# Fitting a minibinder to the strands and loops of an ephrin receptor

The surface this minibinder covers on its target, an ephrin receptor, is a stretch of beta strands bordered by loops. Exposed nonpolar side chains lie among charged ones, so a partner has both greasy and polar chemistry to accommodate.

Target sequence: AAEVLLLDSKAQQTELEWISSPPNGWEEISGLDENYTPIRTYQVCQVMEPNQNNWLRTNWISKGNAQRIFVELKFTLRDCNSLPGVLGTCKETFNLYYYETDYDTGRNIRENLYVKIDTIAADESFTQGDLGERKMKLNTEVREIGPLSKKGFYLAFQDVGACIALVSVKVYYKKEFVEHHHHHHHH

Starting binder, 66 residues long: MTIKEKVLERIREELSDSVEIDDVILEKQGKYYRVIYRDEEGIYAGFAKYFPEKDIVILTPLLPVN

Predicted complex (target, then binder):
């Protein structure tokens, strides 16, 4: 089945301008890839302060004709043991949420309306303990959303005390053909 | 030491034993520094955040950019 993209953060030519709440949590960091194409990432690293609750929300995503929607995340995290002087509450996970709505609801994030999809963790071999490594190992995680009944939704990412680089968010569905199932009627 | 100098020191502490650093560029971005460094393999970016209460610099993951 062909994939139909609903969101692709790495393909966007302009700044993402997603909502960070509080503003000093997640921050957009942009650079250029090997072809001088902008790479738009979001990063958070409030590992020295307790009681972190940092939300990042995408723009409103139209569901279109999707039946089953997939979210692919590419990310990496710092190993808490590699960070100097961090609190015992340092995490190596973040939480993925969604909220369906028929319309773009503006910039305010009402956390209680969001439904948790999963806690996203890195494999130990993909945490970045030593920044001197020549190649960054990216985690890839895929989750399914659904079923959805509204016209669209937001995705959100909640950090509660990790040091995260969220490199790519891709949202898509697979266009599926209906398979005909024949029943024989006998009299 | 300035905050910028503390950031540079932290970068060298985390990278110097395993990577020969050709260049480091720091661009202040409000409450943090954008870190761009170059070695023989390429260009990498991320940010450095200074935490004044503990006088510590924390580096985010540094991502290849080119």
């Amino acid at each position: 089945a062909a994939e139909v993209l609903l969101l692709d953060s790495k393909a966007q030519q302009t700044e993402l301008e997603w909502i960070s709440s509080p503003p000093n949590g997640w921050e957009e960091i942009s650079g250029l890839d090997e072809n001088y194409t902008p790479i738009r990432t979001y990063q958070v690293c409030q590992v020295m302060e307790p009681n972190q609750n940092n939300w990042l929300r995408t723009n409103w995503i139209s569901k279109g004709n999707a039946q089953r929607i997939f979210v692919e995340l590419k990310f990496t995290l710092r190993d808490c043991n590699s960070l100097p002087g961090v609190l015992g509450t340092c995490k190596e996970t973040f939480n993925l949420y969604y909220y369906e709505t028929d319309y773009d609801t503006g910039r305010n994030i009402r956390e209680n309306l969001y439904v948790k999809i999963d806690t996203i963790a890195a494999d130990e071999s993909f945490t970045q303990g030593d920044l001197g490594e020549r190649k960054m190992k990216l985690n890839t995680e895929v989750r399914e959303i659904g079923p959805l009944s509204k016209k669209g939704f937001y995705l959100a990412f909640q950090d509660v005390g990790a040091c995260i680089a969220l490199v790519s968010v891709k949202v898509y569905y697979k266009k599926e053909f209906v398979e005909h199932h024949h029943h024989h009627h006998h009299h | 030491m300035t905050i910028k100098e503390k950031v540079l020191e932290r970068i060298r502490e985390e990278l110097s034993d395993s990577v020969e650093i050709d260049d480091v560029i720091l661009e202040k971005q409000g409450k943090y520094y954008r870190v761009i460094y170059r070695d023989e393999e390429g260009i990498y970016a991320g940010f450095a955040k200074y935490f004044p209460e503990k006088d510590i610099v924390i580096l985010t993951p540094l991502l290849p950019v080119n």

Each round makes one or more substitutions in the working design, the best binder so far, and is judged against it. Every structure and every change in binding described here is computed rather than measured.

## The binder's loops and tail

Round 1 makes E41->Q in a binder loop, and the variant is predicted to keep the binding strength of the working design. E41 lies against the target's R134 and forms a salt bridge with it, whereas neutral glutamine finds no lasting partner. The bridge seems to be worth little, as is common where water competes for both charges. The starting sequence stays.

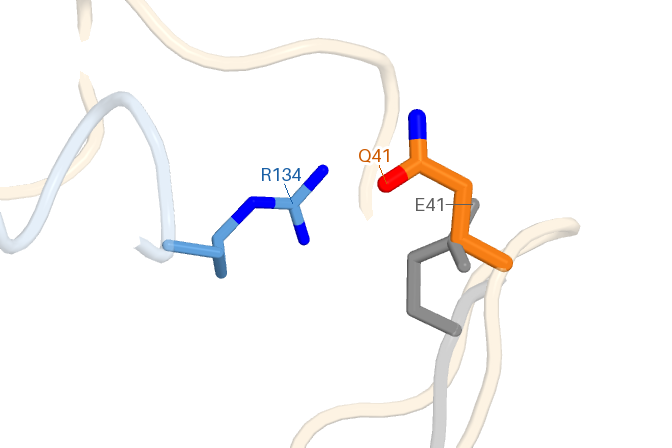
E41->Q beside the target's R134, with the old side chain in gray, the new one in orange and the target in blue. The close-ups each come from a single predicted structure, whose polar contacts are dashed; the description keeps to bonds found in a majority of the models.

Round 2 tries V65->I in the binder's tail, and the model estimates essentially no change in binding. Valine only grazes the target's L32, D33 and E34, while isoleucine makes a backbone-to-backbone hydrogen bond with D33. Elsewhere, binder R34 meets target I29, binder D39 pairs with target K135, and binder Y44 shifts from target R134 to K135. The rearrangement brings no clear benefit and is set aside.

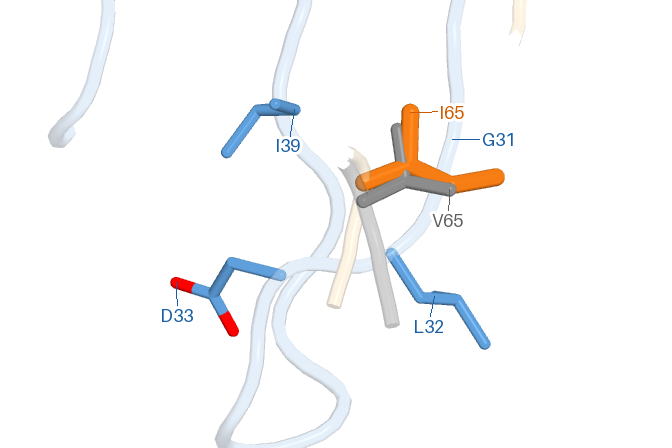
V65->I with the target's G31, L32, D33 and I39.

## The helix and the face of the sheet

Round 3 combines E14->D, S18->H and L59->A, which together decrease predicted affinity. In the working design, E14 on the binder's first helix forms a salt bridge with target R78 and touches target L131. Binder L59, on strand 4, bonds to that arginine through its backbone, and loop residue S18 has no stable contact. The variant cannot be placed reliably, so its contacts are unknown. Aspartate may be too short for the bridge, but the combination hides which change matters.

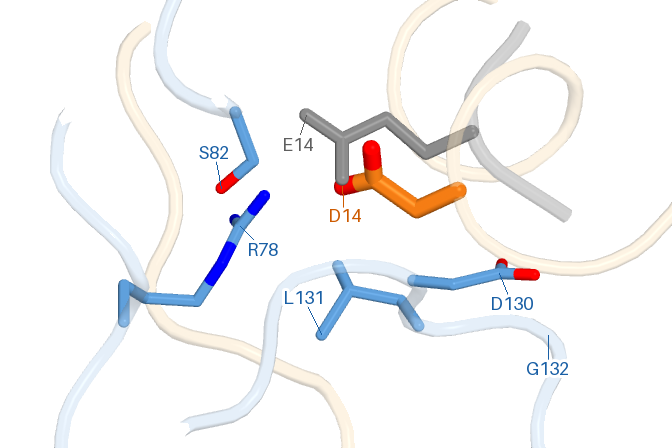
E14->D, overlaid on the earlier design's pose, near the target's R78, S82 and L131.

Round 4 brings E41->D, F51->E and K54->R, and the modelled interaction loses strength. Before the changes, binder E41 pairs with target R134, F51 on binder strand 3 rests on target M48, and binder K54 skims the target's M48, G85 and L87. No dependable pose emerges afterward. Since round 1 suggests the salt bridge is dispensable, placing a charge beside nonpolar methionine is a plausible suspect.

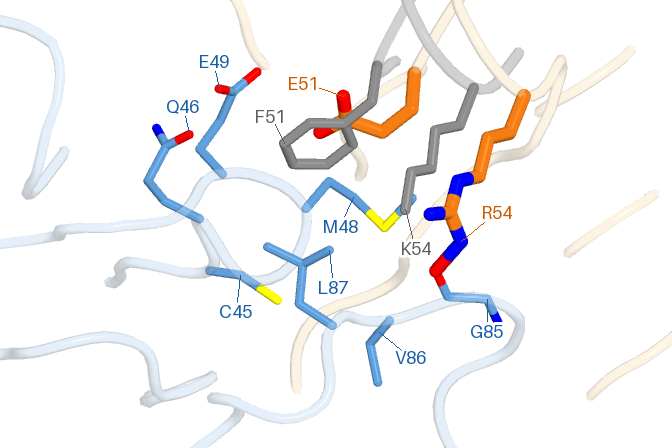
K54->R and F51->E near the target's M48, E49, G85 and L87.

Round 5 tests R10->E, E41->Y and F51->G, which the model estimates greatly diminish binding. The original binder residues touch the target's P84, R134 and M48, respectively, and the variant's position is uncertain. Reversing a charge on the helix could hurt, as could glycine, which removes the ring at position 51 and tends to destabilize strands.

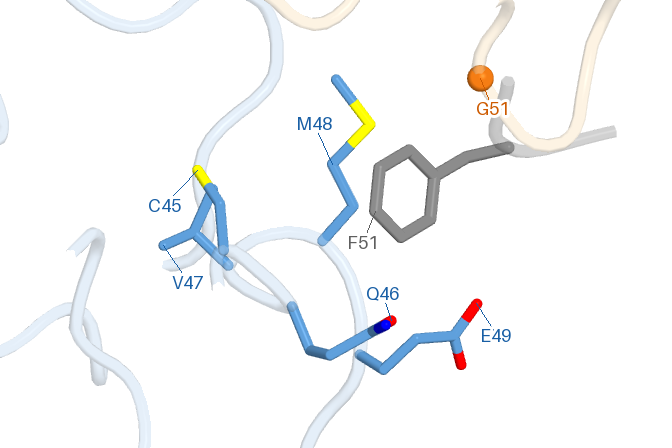
F51->G beside the target loop running from C45 to E49.

In round 6, E14->D, Y32->E and F51->L sharply decrease predicted affinity. They alter the binder's partners for target R78, E27 and M48, and the new contacts cannot be resolved. Y32, on binder strand 2, normally lies against target E27, so a glutamate there might be repelled. That remains an inference, with two other substitutions involved.

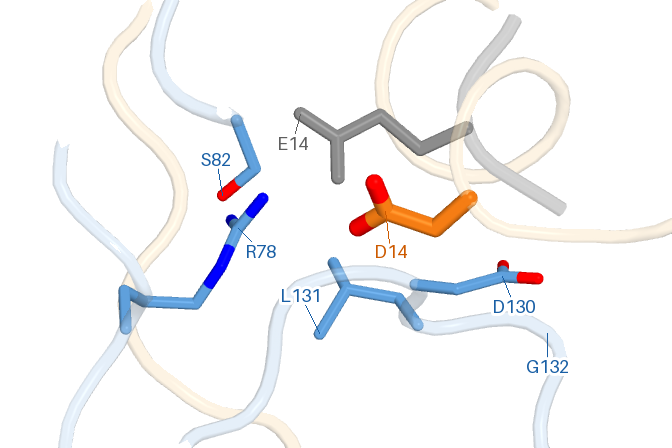
E14->D, superimposed on the earlier design's pose, with the target's R78, D130 and L131.

Round 7 introduces R10->V, R34->H and Y44->R, and the computed interaction is weaker than the working design's. Originally, binder R10 touches target P84, binder R34 brushes target S30, and binder Y44 leans on target R134. An arginine at position 44 could set two positive charges side by side, though there is no trustworthy pose to confirm it.

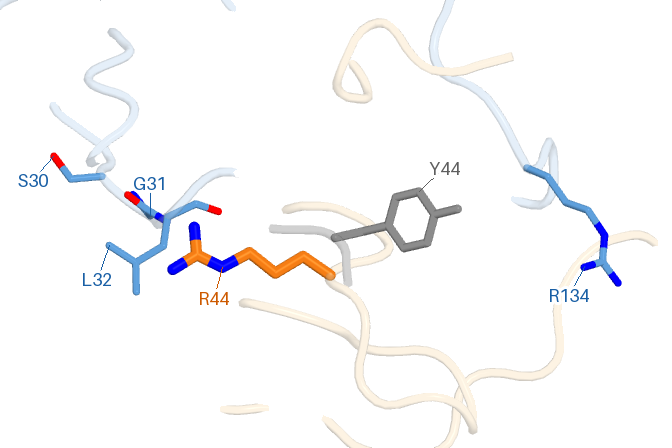
Y44->R, laid onto the earlier design's pose, near the target's S30, G31, L32 and R134.

Round 8 makes I58->R alone, and the model estimates a large drop in binding. I58, on binder strand 4, sits against the ring of target P84, while the arginine variant finds no convincing placement. This spot probably suits a compact nonpolar side chain and cannot accommodate a long, charged one. The starting sequence is still the working design.

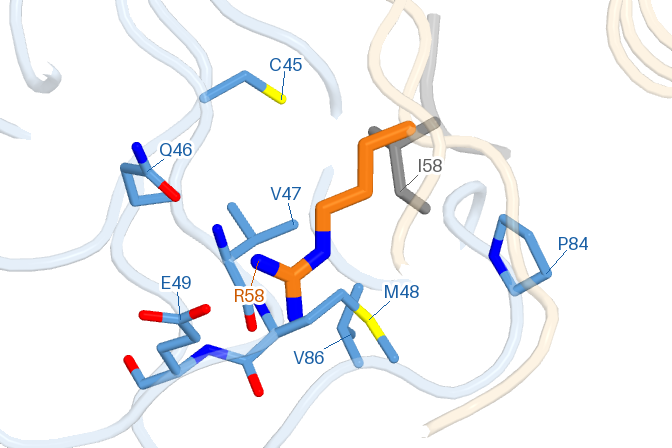
I58->R, overlaid on the earlier design's pose, near the target's M48, P84 and V86.

## The loop after strand 4 and the neighboring sheet

In round 9, L62->F, P64->T and N66->E leave predicted affinity about where it was. Binder L62 and P64 nestle against target L131 and M136, respectively, but their replacements make only glancing contact. Meanwhile, binder position 66 trades a light touch on target E34 for a hydrogen bond from its backbone to target Y36. Gain and loss may cancel, and none of the three is kept.

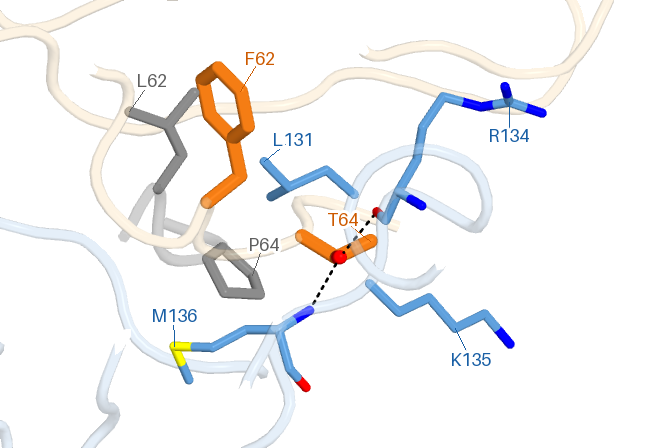
L62->F and P64->T with the target's L131, R134, K135 and M136.

Round 10 combines E14->Q, F47->L and F51->L, and the interaction is predicted to lose strength. Glutamine lacks the charge that pairs with target R78. The leucines replace strand 3 rings that cover target I29 and Q43 (from position 47) and target M48 (from position 51). With no reliable structure for the variant, lost charge and lost aromatic surface are both possible causes. The working design stands.

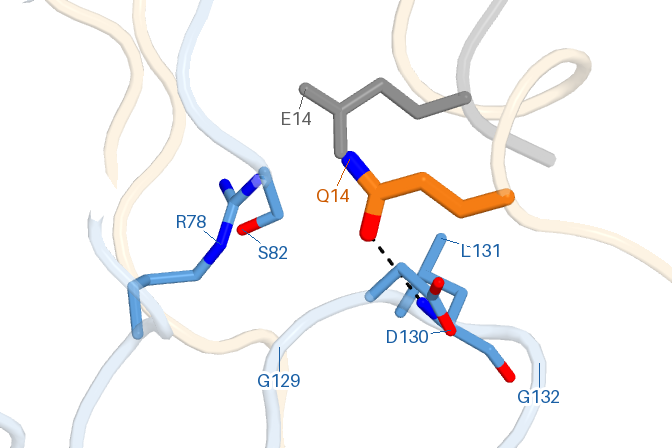
E14->Q near the target's R78, S82 and L131.

Round 11 tries P61->G, and the model estimates a large boost in binding. Proline, just past binder strand 4, presses on target T76, whereas glycine hardly reaches T76 or M136. The gains appear elsewhere: the backbone of binder T60 now hydrogen bonds to target T76, and binder K49 and K54 bond to the target backbone at C45 and G85, respectively. Binder L15 loses its contact with target L131.

Proline restricts the shapes a backbone can take, and glycine allows the widest range. That freedom may let the strand settle more closely onto the receptor. P61->G enters the working design.

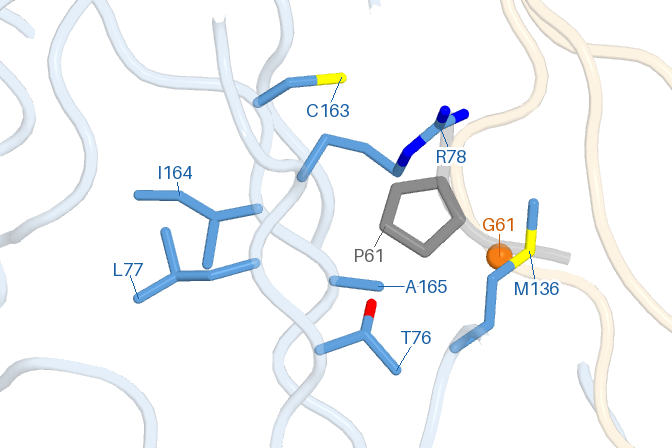
P61->G among the target's T76, R78, M136 and C163.

## Side chains on strands 2 and 3

In round 12, K49->E decreases the binder's predicted affinity. This strand 3 lysine lies against target C45 and hydrogen bonds to its backbone and to target Q46, while glutamate scarcely meets C45. Binder Y32 and F51 also lose contacts with C45, and binder K31 loses a backbone bond to target E27. Lysine can donate a hydrogen bond to a backbone carbonyl and charged glutamate cannot, which may explain the wider loosening. K49 stays.

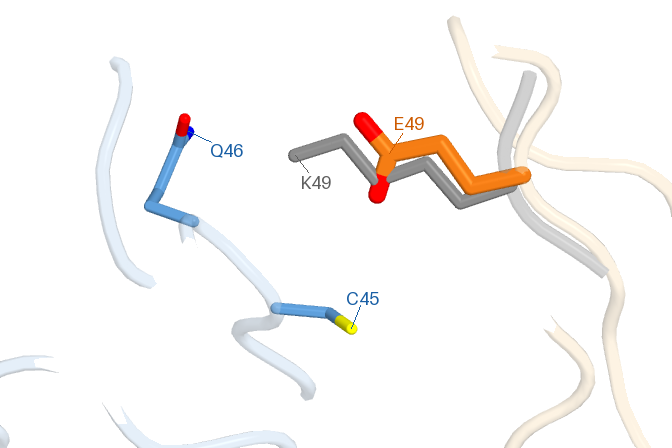
K49->E beside the target's C45 and Q46.

Round 13 makes R34->E on binder strand 2, and the modelled interaction gains strength. Arginine rests on target L32, whereas glutamate lies against target G31 and hydrogen bonds to the backbone of L32. An available backbone NH would suit a carboxylate, a plausible source of the gain. Binder L63 also moves from target M136 to V167, while the bonds from binder K31 to target E27 and from binder K49 to target Q46 disappear. R34->E is carried forward alongside P61->G.

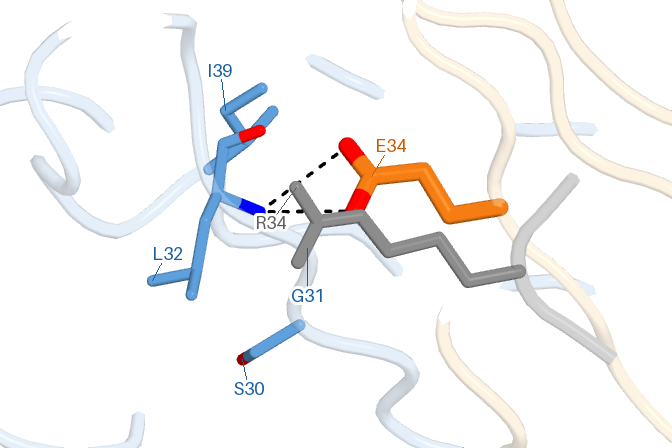
R34->E with the target's S30, G31, L32 and I39.

## Loops around the sheet

Round 14 tests L62->K, which the model estimates greatly diminishes binding. In the working design, this loop leucine sits on target M136, and the lysine variant has no well-defined position on the receptor. Phenylalanine is tolerated here in round 9, albeit with other substitutions and before P61->G, so the site probably cares more about nonpolar character than exact shape. Leucine is retained.

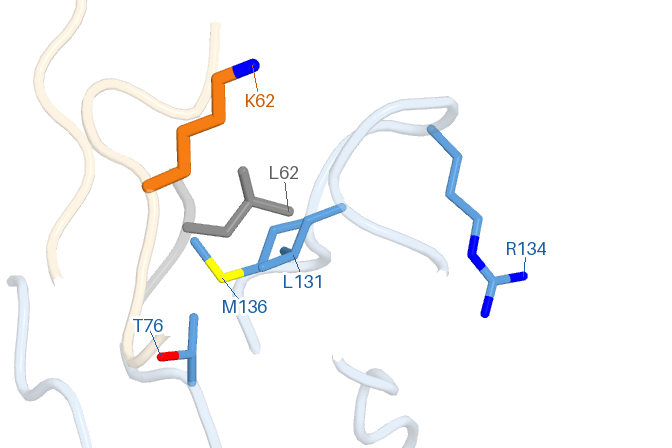
L62->K near the target's T76, L131, R134 and M136.

In round 15, I21->L, K31->S and A45->S together increase predicted affinity. Binder loop position 21 has no lasting target contact before or after. In another loop, binder K31 gives up a salt bridge with target E27, and serine hydrogen bonds to that glutamate through both backbone and side chain. On strand 3, binder A45 just reaches target I39, while S45 fits against target L32.

Farther away, the backbones of binder E14 and L15 bond to target R134, and L15 meets target F126. Binder E34 and F47 lose contact with target G31, and F47 also leaves target T41. The new hydrogen bonds may outweigh those losses, but no single substitution can be credited. All three are kept.

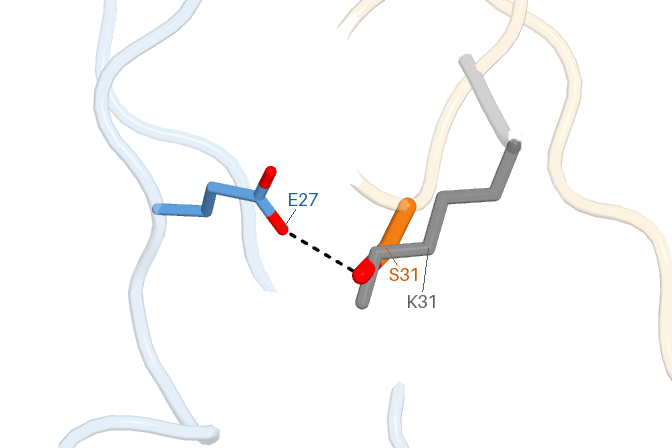
K31->S beside the target's E27.

## The interface as a whole

The best design carries I21->L, K31->S, R34->E, A45->S and P61->G. Its complex is modelled with confidence, and it is predicted to bind far better than the starting binder.

Final sequence: MTIKEKVLERIREELSDSVELDDVILEKQGSYYEVIYRDEEGIYSGFAKYFPEKDIVILTGLLPVN

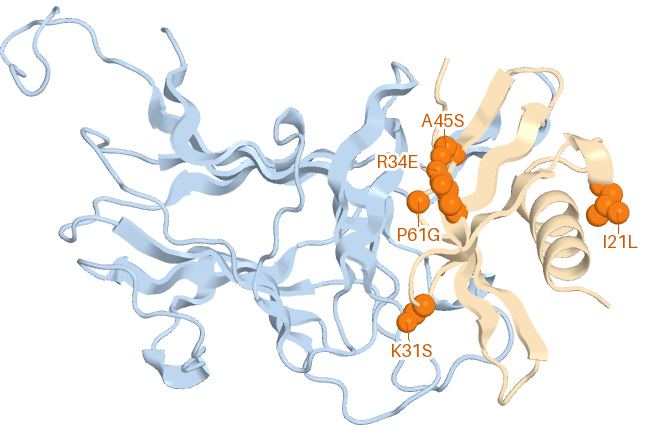
The whole final complex, with the target in pale blue, the binder in pale orange and the side chains that differ from the start as orange spheres.

The predictions favor nonpolar side chains at binder positions 58 and 62, facing the target's P84 and M136, and flexible glycine over proline at 61, near target T76. They also favor lysine over glutamate at 49 and glutamate over arginine at 34. Both preferences appear tied to hydrogen bonds with the target backbone, although neither residue is among the final model's steady contacts.

Support for other binder positions comes only from combined substitutions and is less certain. It points to glutamate at 14 for target R78, serine at 31 and 45 for target E27 and L32, and aromatic rings at 32, 47 and 51 over the target's I29, Q43 and M48. Binder position 41 and the tip of the tail appear more forgiving. The changes the predictions most clearly discourage are positive charges at 58 and 62, where the receptor offers a nonpolar surface.